A binder for this site has to cover a largely nonpolar, mostly helical surface of leucine, methionine and aromatic side chains, while accommodating the lysine, threonine and glutamine among them. The target is a metalloregulator ArsR/SmtB family transcription factor from the Terrabacteria group, possibly just one domain of it.

Target sequence: MLPLYLKVMKALGDTSRVRILKMLEHKGELCVCDMINVLALSQPTVSNHLALLKEADLLKDRKEGRWVYYSLNRSANVYGKTLLGQLQEWMNDEPVFIEDRRRLDQMDDSGCALDEEKR

The starting binder is a three-helix, 76-residue minibinder: GEEEILAIAREFAEAAKDMDLELYKLLYRSLKKVYEVMVEESKGGKATEANKKELKVIKAILEILKEKIEENERNQ

All structures and changes in binding here come from computation, not measurement. Each design mutates the baseline, the best binder so far, and is compared with it.

## Design 1: positions 34 and 61

Val34 to Tyr, in helix 2, replaces a residue nestled against target Val78, Tyr79 and Thr82. Ile61 to Phe, in helix 3, replaces one touching target Tyr5. The design ranks lower. Tyr34 misses Thr82, Phe61 moves to target Leu6 and Met9, and binder Ser30 and Glu54 lose their hydrogen bonds to the target. The rings may be too bulky to seat together.

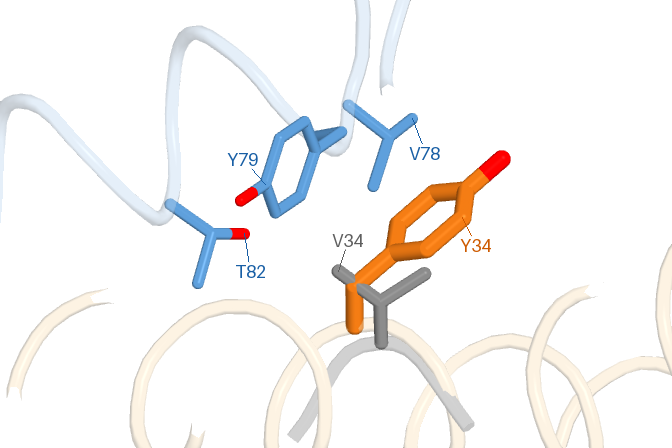
Val34 to Tyr beside Val78, Tyr79 and Thr82, with the old side chain gray, the new one orange and target residues blue. In every panel, a dashed line is a polar contact in that particular model; the text counts only contacts that most of the models share.

## Design 2: positions 19 and 57

Met19 to Leu alters a loop residue grazing target Met9 and Gly13, and Val57 to Ala trims a helix 3 contact with target Leu2. Predicted binding is essentially unchanged, and the baseline stays. Leu19 brushes target Leu12 and Gly13, while Ala57 still reaches Leu2, suggesting tolerance for these nonpolar exchanges.

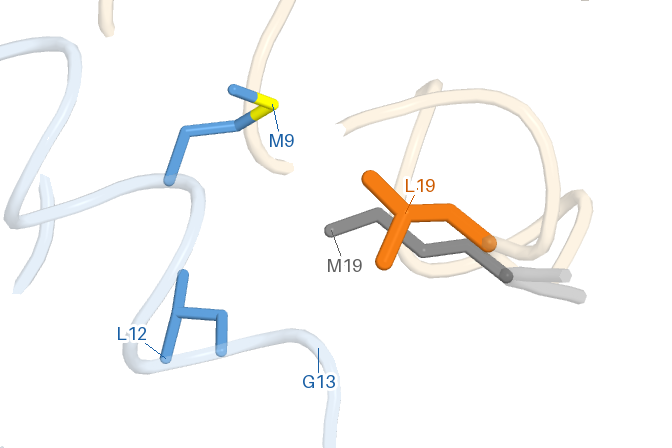
Met19 to Leu near target Met9, Leu12 and Gly13.

## Design 3: positions 11 and 30

Glu11 to Trp changes the helix 1 partner in a salt bridge with target Lys10. Ser30 to Asn changes a helix 2 residue that touches target Leu83 and hydrogen-bonds to its backbone. The pair is computed to be unfavorable, and no reliable binding arrangement emerges. Lost charge pairing or crowding at position 30 could be responsible.

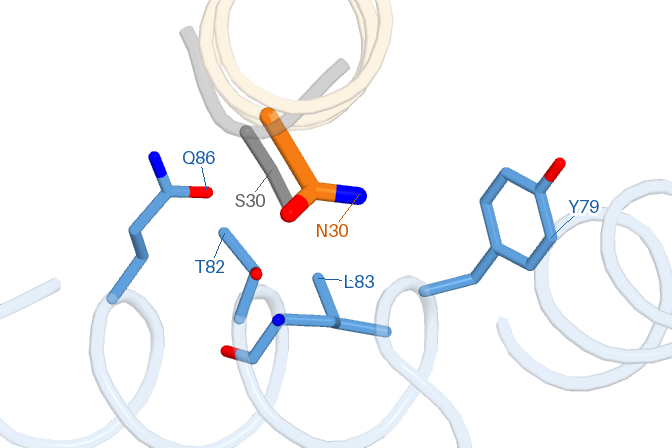
Ser30 to Asn with target Tyr79, Thr82, Leu83 and Gln86.

## Design 4: positions 22 and 31

In helix 2, Glu22 to Asp shortens a residue that touches target Met91 and makes a backbone hydrogen bond with target Trp90. Leu31 to Met replaces a contact with target Tyr5 and Tyr79. These mutations are expected to reduce affinity. Asp22 lies near target Glu94, and Met31 trades both tyrosines for target Met9. Charge repulsion and lost aromatic packing are plausible costs.

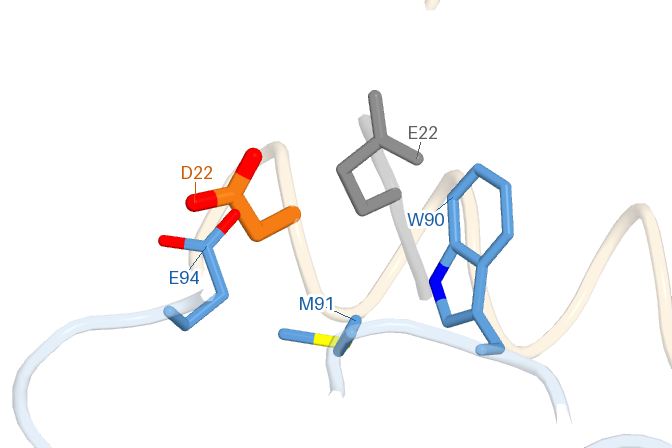
Glu22 to Asp near target Trp90, Met91 and Glu94.

## Design 5: positions 22 and 54

Glu22 to Tyr revisits the contact with target Trp90 and Met91. Glu54 to Asn changes a helix 3 residue that touches target Leu2 and hydrogen-bonds to target Tyr79. This design ranks lower. The binder shifts, with Tyr22 against target Met91 and Phe97 and Asn54 hydrogen-bonded to target Tyr5. The new contacts apparently fail to compensate for the two glutamates' hydrogen bonds.

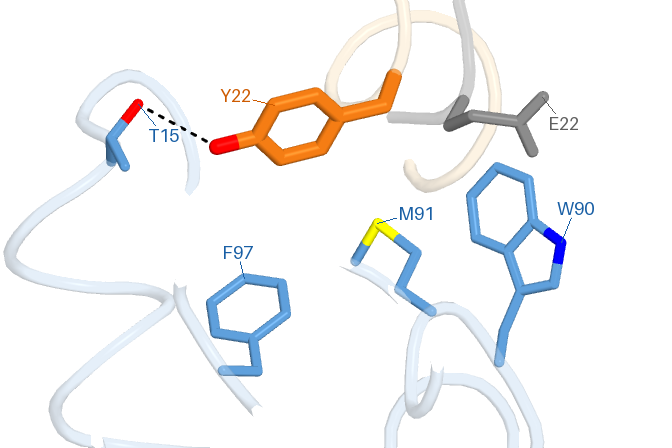
Glu22 to Tyr among target Thr15, Trp90, Met91 and Phe97.

## Design 6: positions 26 and 33

Leu26 to Ile reshapes a helix 2 residue lying against target Leu83, Gln86 and Trp90, while Lys33 to Ser shortens one touching target Thr82 and Gln86. The combination is predicted to impair binding, and its placement is uncertain. Isoleucine branches closer to the backbone and serine has little reach, so either could loosen this stretch.

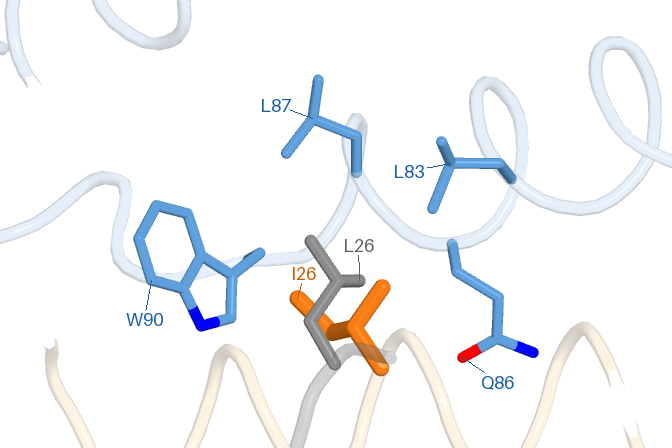
Leu26 to Ile with target Leu83, Gln86, Leu87 and Trp90.

## Design 7: positions 38 and 57

Met38 to Lys changes a helix 2 residue with no consistent target contact, and Val57 to Ala again trims the contact with target Leu2. The design ranks higher, and both mutations enter the baseline. Lys38 rests on target Tyr79, Ala57 has no stable partner, and binder Leu27 gains a backbone hydrogen bond with target Tyr5. Lysine's long chain may cover the ring while leaving its charge in water, though its contribution is not isolated.

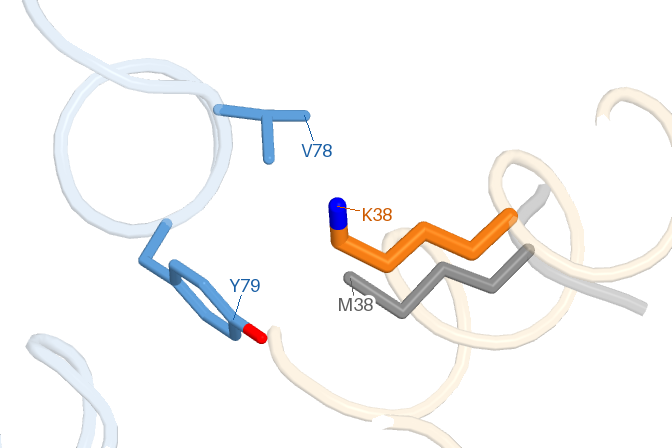
Met38 to Lys beside target Val78 and Tyr79.

## Design 8: positions 29 and 54

Arg29 to Ser shortens a helix 2 residue now only skimming target Gln86 and Trp90. Glu54 to Asn again alters the hydrogen-bond partner of target Tyr79. The result is computed to be unfavorable. Ser29 hydrogen-bonds to Gln86, but Asn54 has no steady contact, and binder Leu27 and Ser30 lose hydrogen bonds. Both Asn54 designs lack the bond to Tyr79, hinting that glutamate's reach or charge matters.

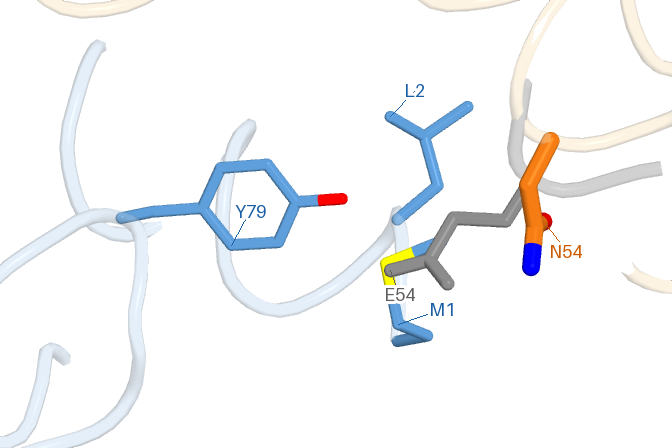
Glu54 to Asn near target Met1, Leu2 and Tyr79.

## Design 9: positions 4 and 38

Glu4 to Val changes a helix 1 residue without a regular target partner, and Lys38 to Trp replaces the contact with target Tyr79. Together they are expected to reduce affinity. Val4 gains no partner, Trp38 meets target Met1 and Val78 instead, and the hydrogen bonds from binder Leu27 and Ser30 disappear. The large ring may unsettle helix 2.

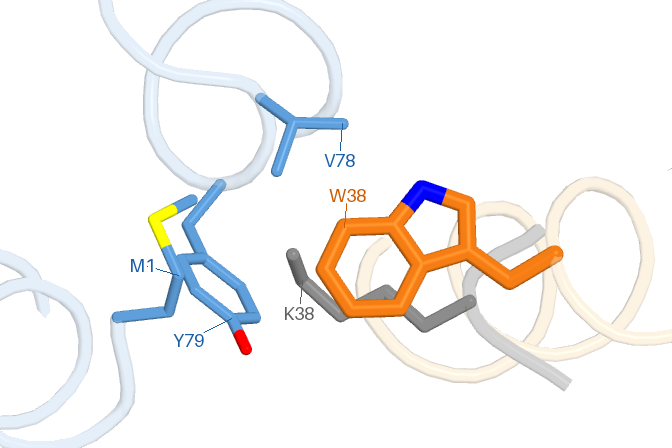
Lys38 to Trp with target Met1, Val78 and Tyr79.

## Design 10: positions 8 and 27

Ile8 to Glu changes a helix 1 contact with target Leu2 and Leu6. Leu27 to Phe enlarges a helix 2 residue that touches target Met9 and makes a backbone hydrogen bond with target Tyr5. The design ranks about level, so neither mutation is kept. Glu8 forms a salt bridge with target Lys10 but leaves Leu2, and Phe27 adds target Leu12 and Leu83. The extra contacts bring no net predicted benefit, perhaps because gains and losses cancel.

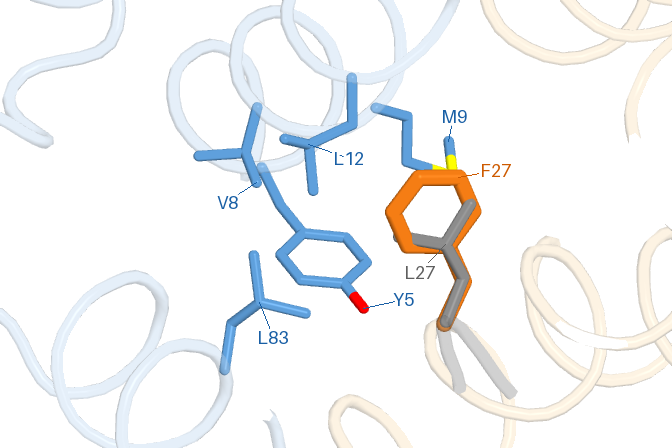
Leu27 to Phe among target Tyr5, Val8, Met9, Leu12 and Leu83.

## Design 11: positions 23 and 54

Leu23 to Lys puts a charge where helix 2 meets target Leu12 and Trp90. Glu54 to Lys reverses the charge that hydrogen-bonds to target Tyr79. The pair is predicted to impair binding severely, leaving no dependable model of the complex. Burying lysine in a nonpolar patch is probably costly, and Lys54 cannot accept a hydrogen bond as glutamate does.

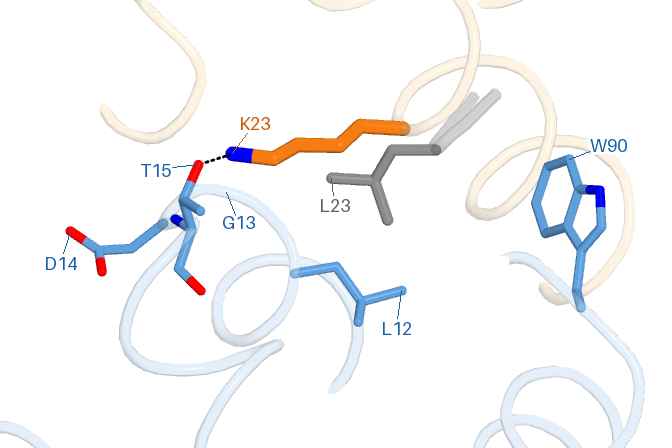
Leu23 to Lys near target Leu12, Gly13, Asp14, Thr15 and Trp90.

## Design 12: positions 11 and 58

Glu11 to Tyr replaces the salt-bridge partner of target Lys10, and Ile58 to Trp enlarges a helix 3 contact with target Tyr79. The design ranks far lower. Tyr11 hydrogen-bonds to target Arg17 and Trp58 adds target Met9, but the binder moves, and its Glu22 loses target Trp90 and Met91. The added bulk may force a poorer overall fit.

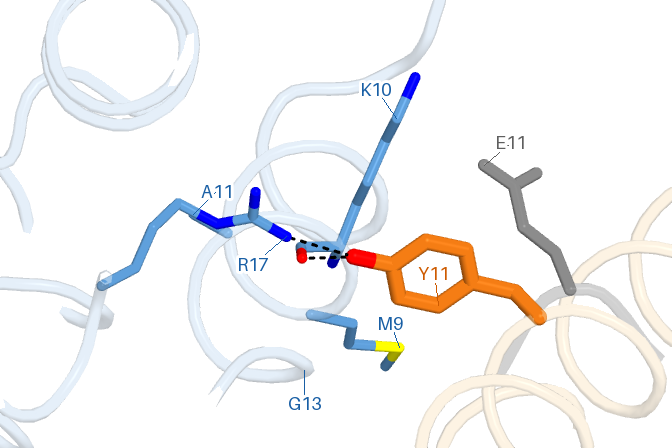
Glu11 to Tyr near target Met9, Lys10, Gly13 and Arg17, with the old binder overlaid on the new pose.

## Design 13: position 34

Val34 to Glu is a single mutation at the contact with target Val78, Tyr79 and Thr82. It is computed to be strongly unfavorable, and no trustworthy pose results. This patch likely shields a carboxylate from water without offering a compensating charge. Together with the Tyr34 design, this points to a compact nonpolar residue here.

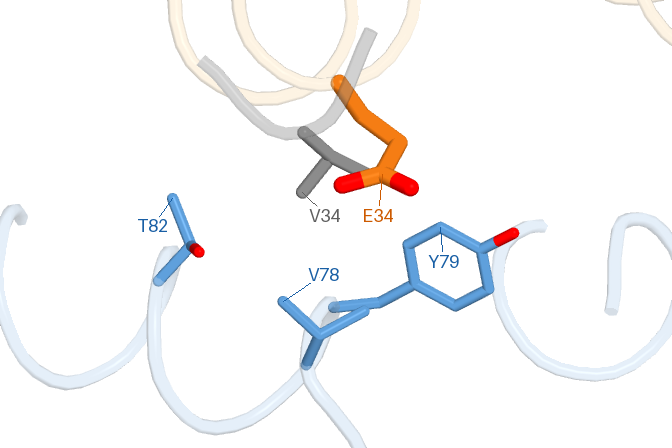
Val34 to Glu with target Val78, Tyr79 and Thr82.

## Design 14: positions 6 and 33

Leu6 to Glu changes a binder helix 1 residue with no lasting target contact, and Lys33 to Glu reverses a charge beside target Thr82. The pair is expected to enhance affinity, and both are carried forward. Glu6 remains unpartnered, while Glu33 keeps Thr82 and adds a hydrogen bond to target Gln86. That bond is a plausible explanation, although an indirect effect of Glu6 remains possible.

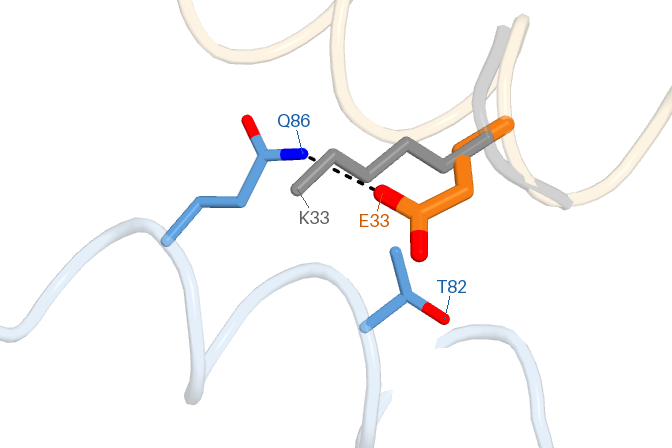
Lys33 to Glu beside target Thr82 and Gln86.

## Design 15: position 27

Leu27 to Ala shrinks a residue now lying against target Met9 and Leu12. The mutation is predicted to improve binding and joins the baseline. Ala27 only grazes those residues, but binder Ile8, Glu11 and Met19 gain packing on target Leu6, Lys10 and Leu12, respectively. Alanine may let its neighbors settle closer. Since the Phe27 design held level, size alone does not explain this position.

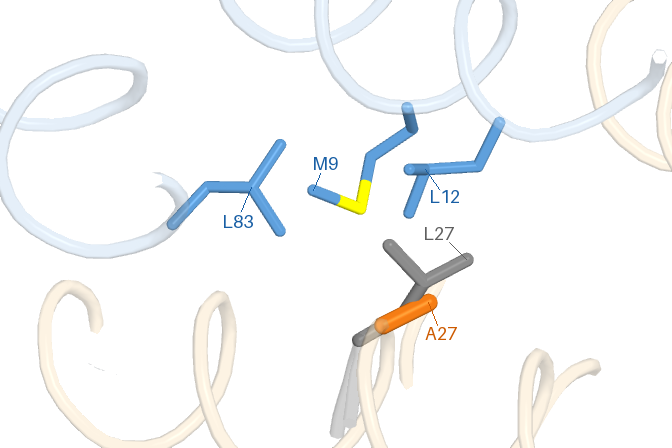
Leu27 to Ala near target Met9, Leu12 and Leu83.

## Design 16: positions 18 and 19

Asp18 to Asn neutralizes a loop residue without a persistent target contact, and Met19 to Leu replaces one now packed against target Leu12 and Gly13. The design ranks lower. Asn18 finds no partner, Leu19 retains only Leu12, and binder Glu11 loses its salt bridge to target Lys10. Leu19 appeared tolerated earlier, so the cost may reflect Asn18 or the loop's closer fit in this baseline.

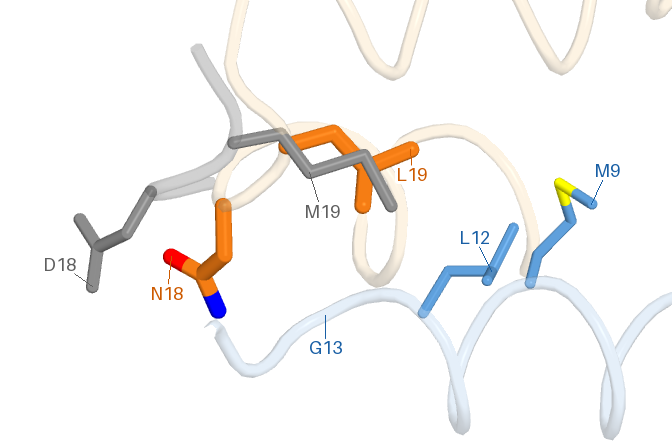
Asp18 to Asn and Met19 to Leu near target Met9, Leu12 and Gly13.

## The resulting binder

Design 15 is the best overall, ranking far above the start with a confidently predicted interface. It carries Leu6 to Glu, Leu27 to Ala, Lys33 to Glu, Met38 to Lys and Val57 to Ala.

Final sequence: GEEEIEAIAREFAEAAKDMDLELYKLAYRSLKEVYEVKVEESKGGKATEANKKELKAIKAILEILKEKIEENERNQ

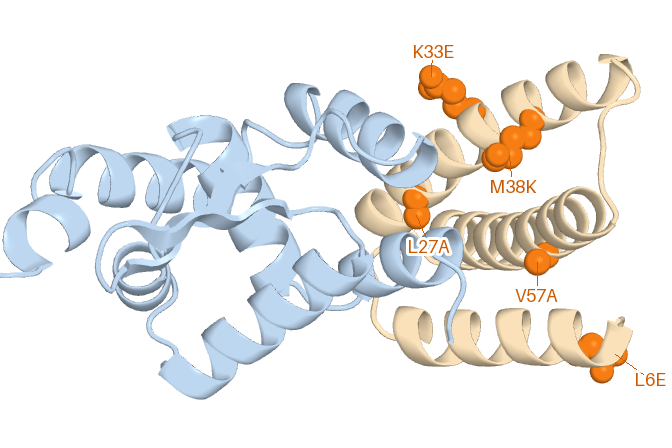
The final complex, with the target pale blue, the binder pale orange and side chains that differ from the start as orange spheres.

## What this target wants

The predictions favor a closely fitted nonpolar face along binder helix 2: Leu23 on target Val18 and Trp90, Leu26 on target Leu83 and Trp90, Leu31 on target Met9 and Tyr79, and compact Val34 on target Val78, Tyr79 and Thr82. Small residues suit positions 27 and 30. On the flanks, binder Phe12 covers target Leu6 and Met9, and binder Ile58 and Ile61 cover target Tyr5.

Around this face, the models favor long polar side chains: Glu11 at target Lys10, Glu22 at target Trp90 and Met91, Arg29 and Glu33 at target Gln86, and Lys38 and Glu54 at target Tyr79.

They disfavor a negative charge at binder position 34, and probably lysine at 23, shortened side chains at 22 or 54, and large aromatics at 11, 34, 38, 58 or 61. Only the preferences for Ala27 over leucine and Val34 over glutamate come from single mutations; the rest are inferred from paired changes and modelled contacts.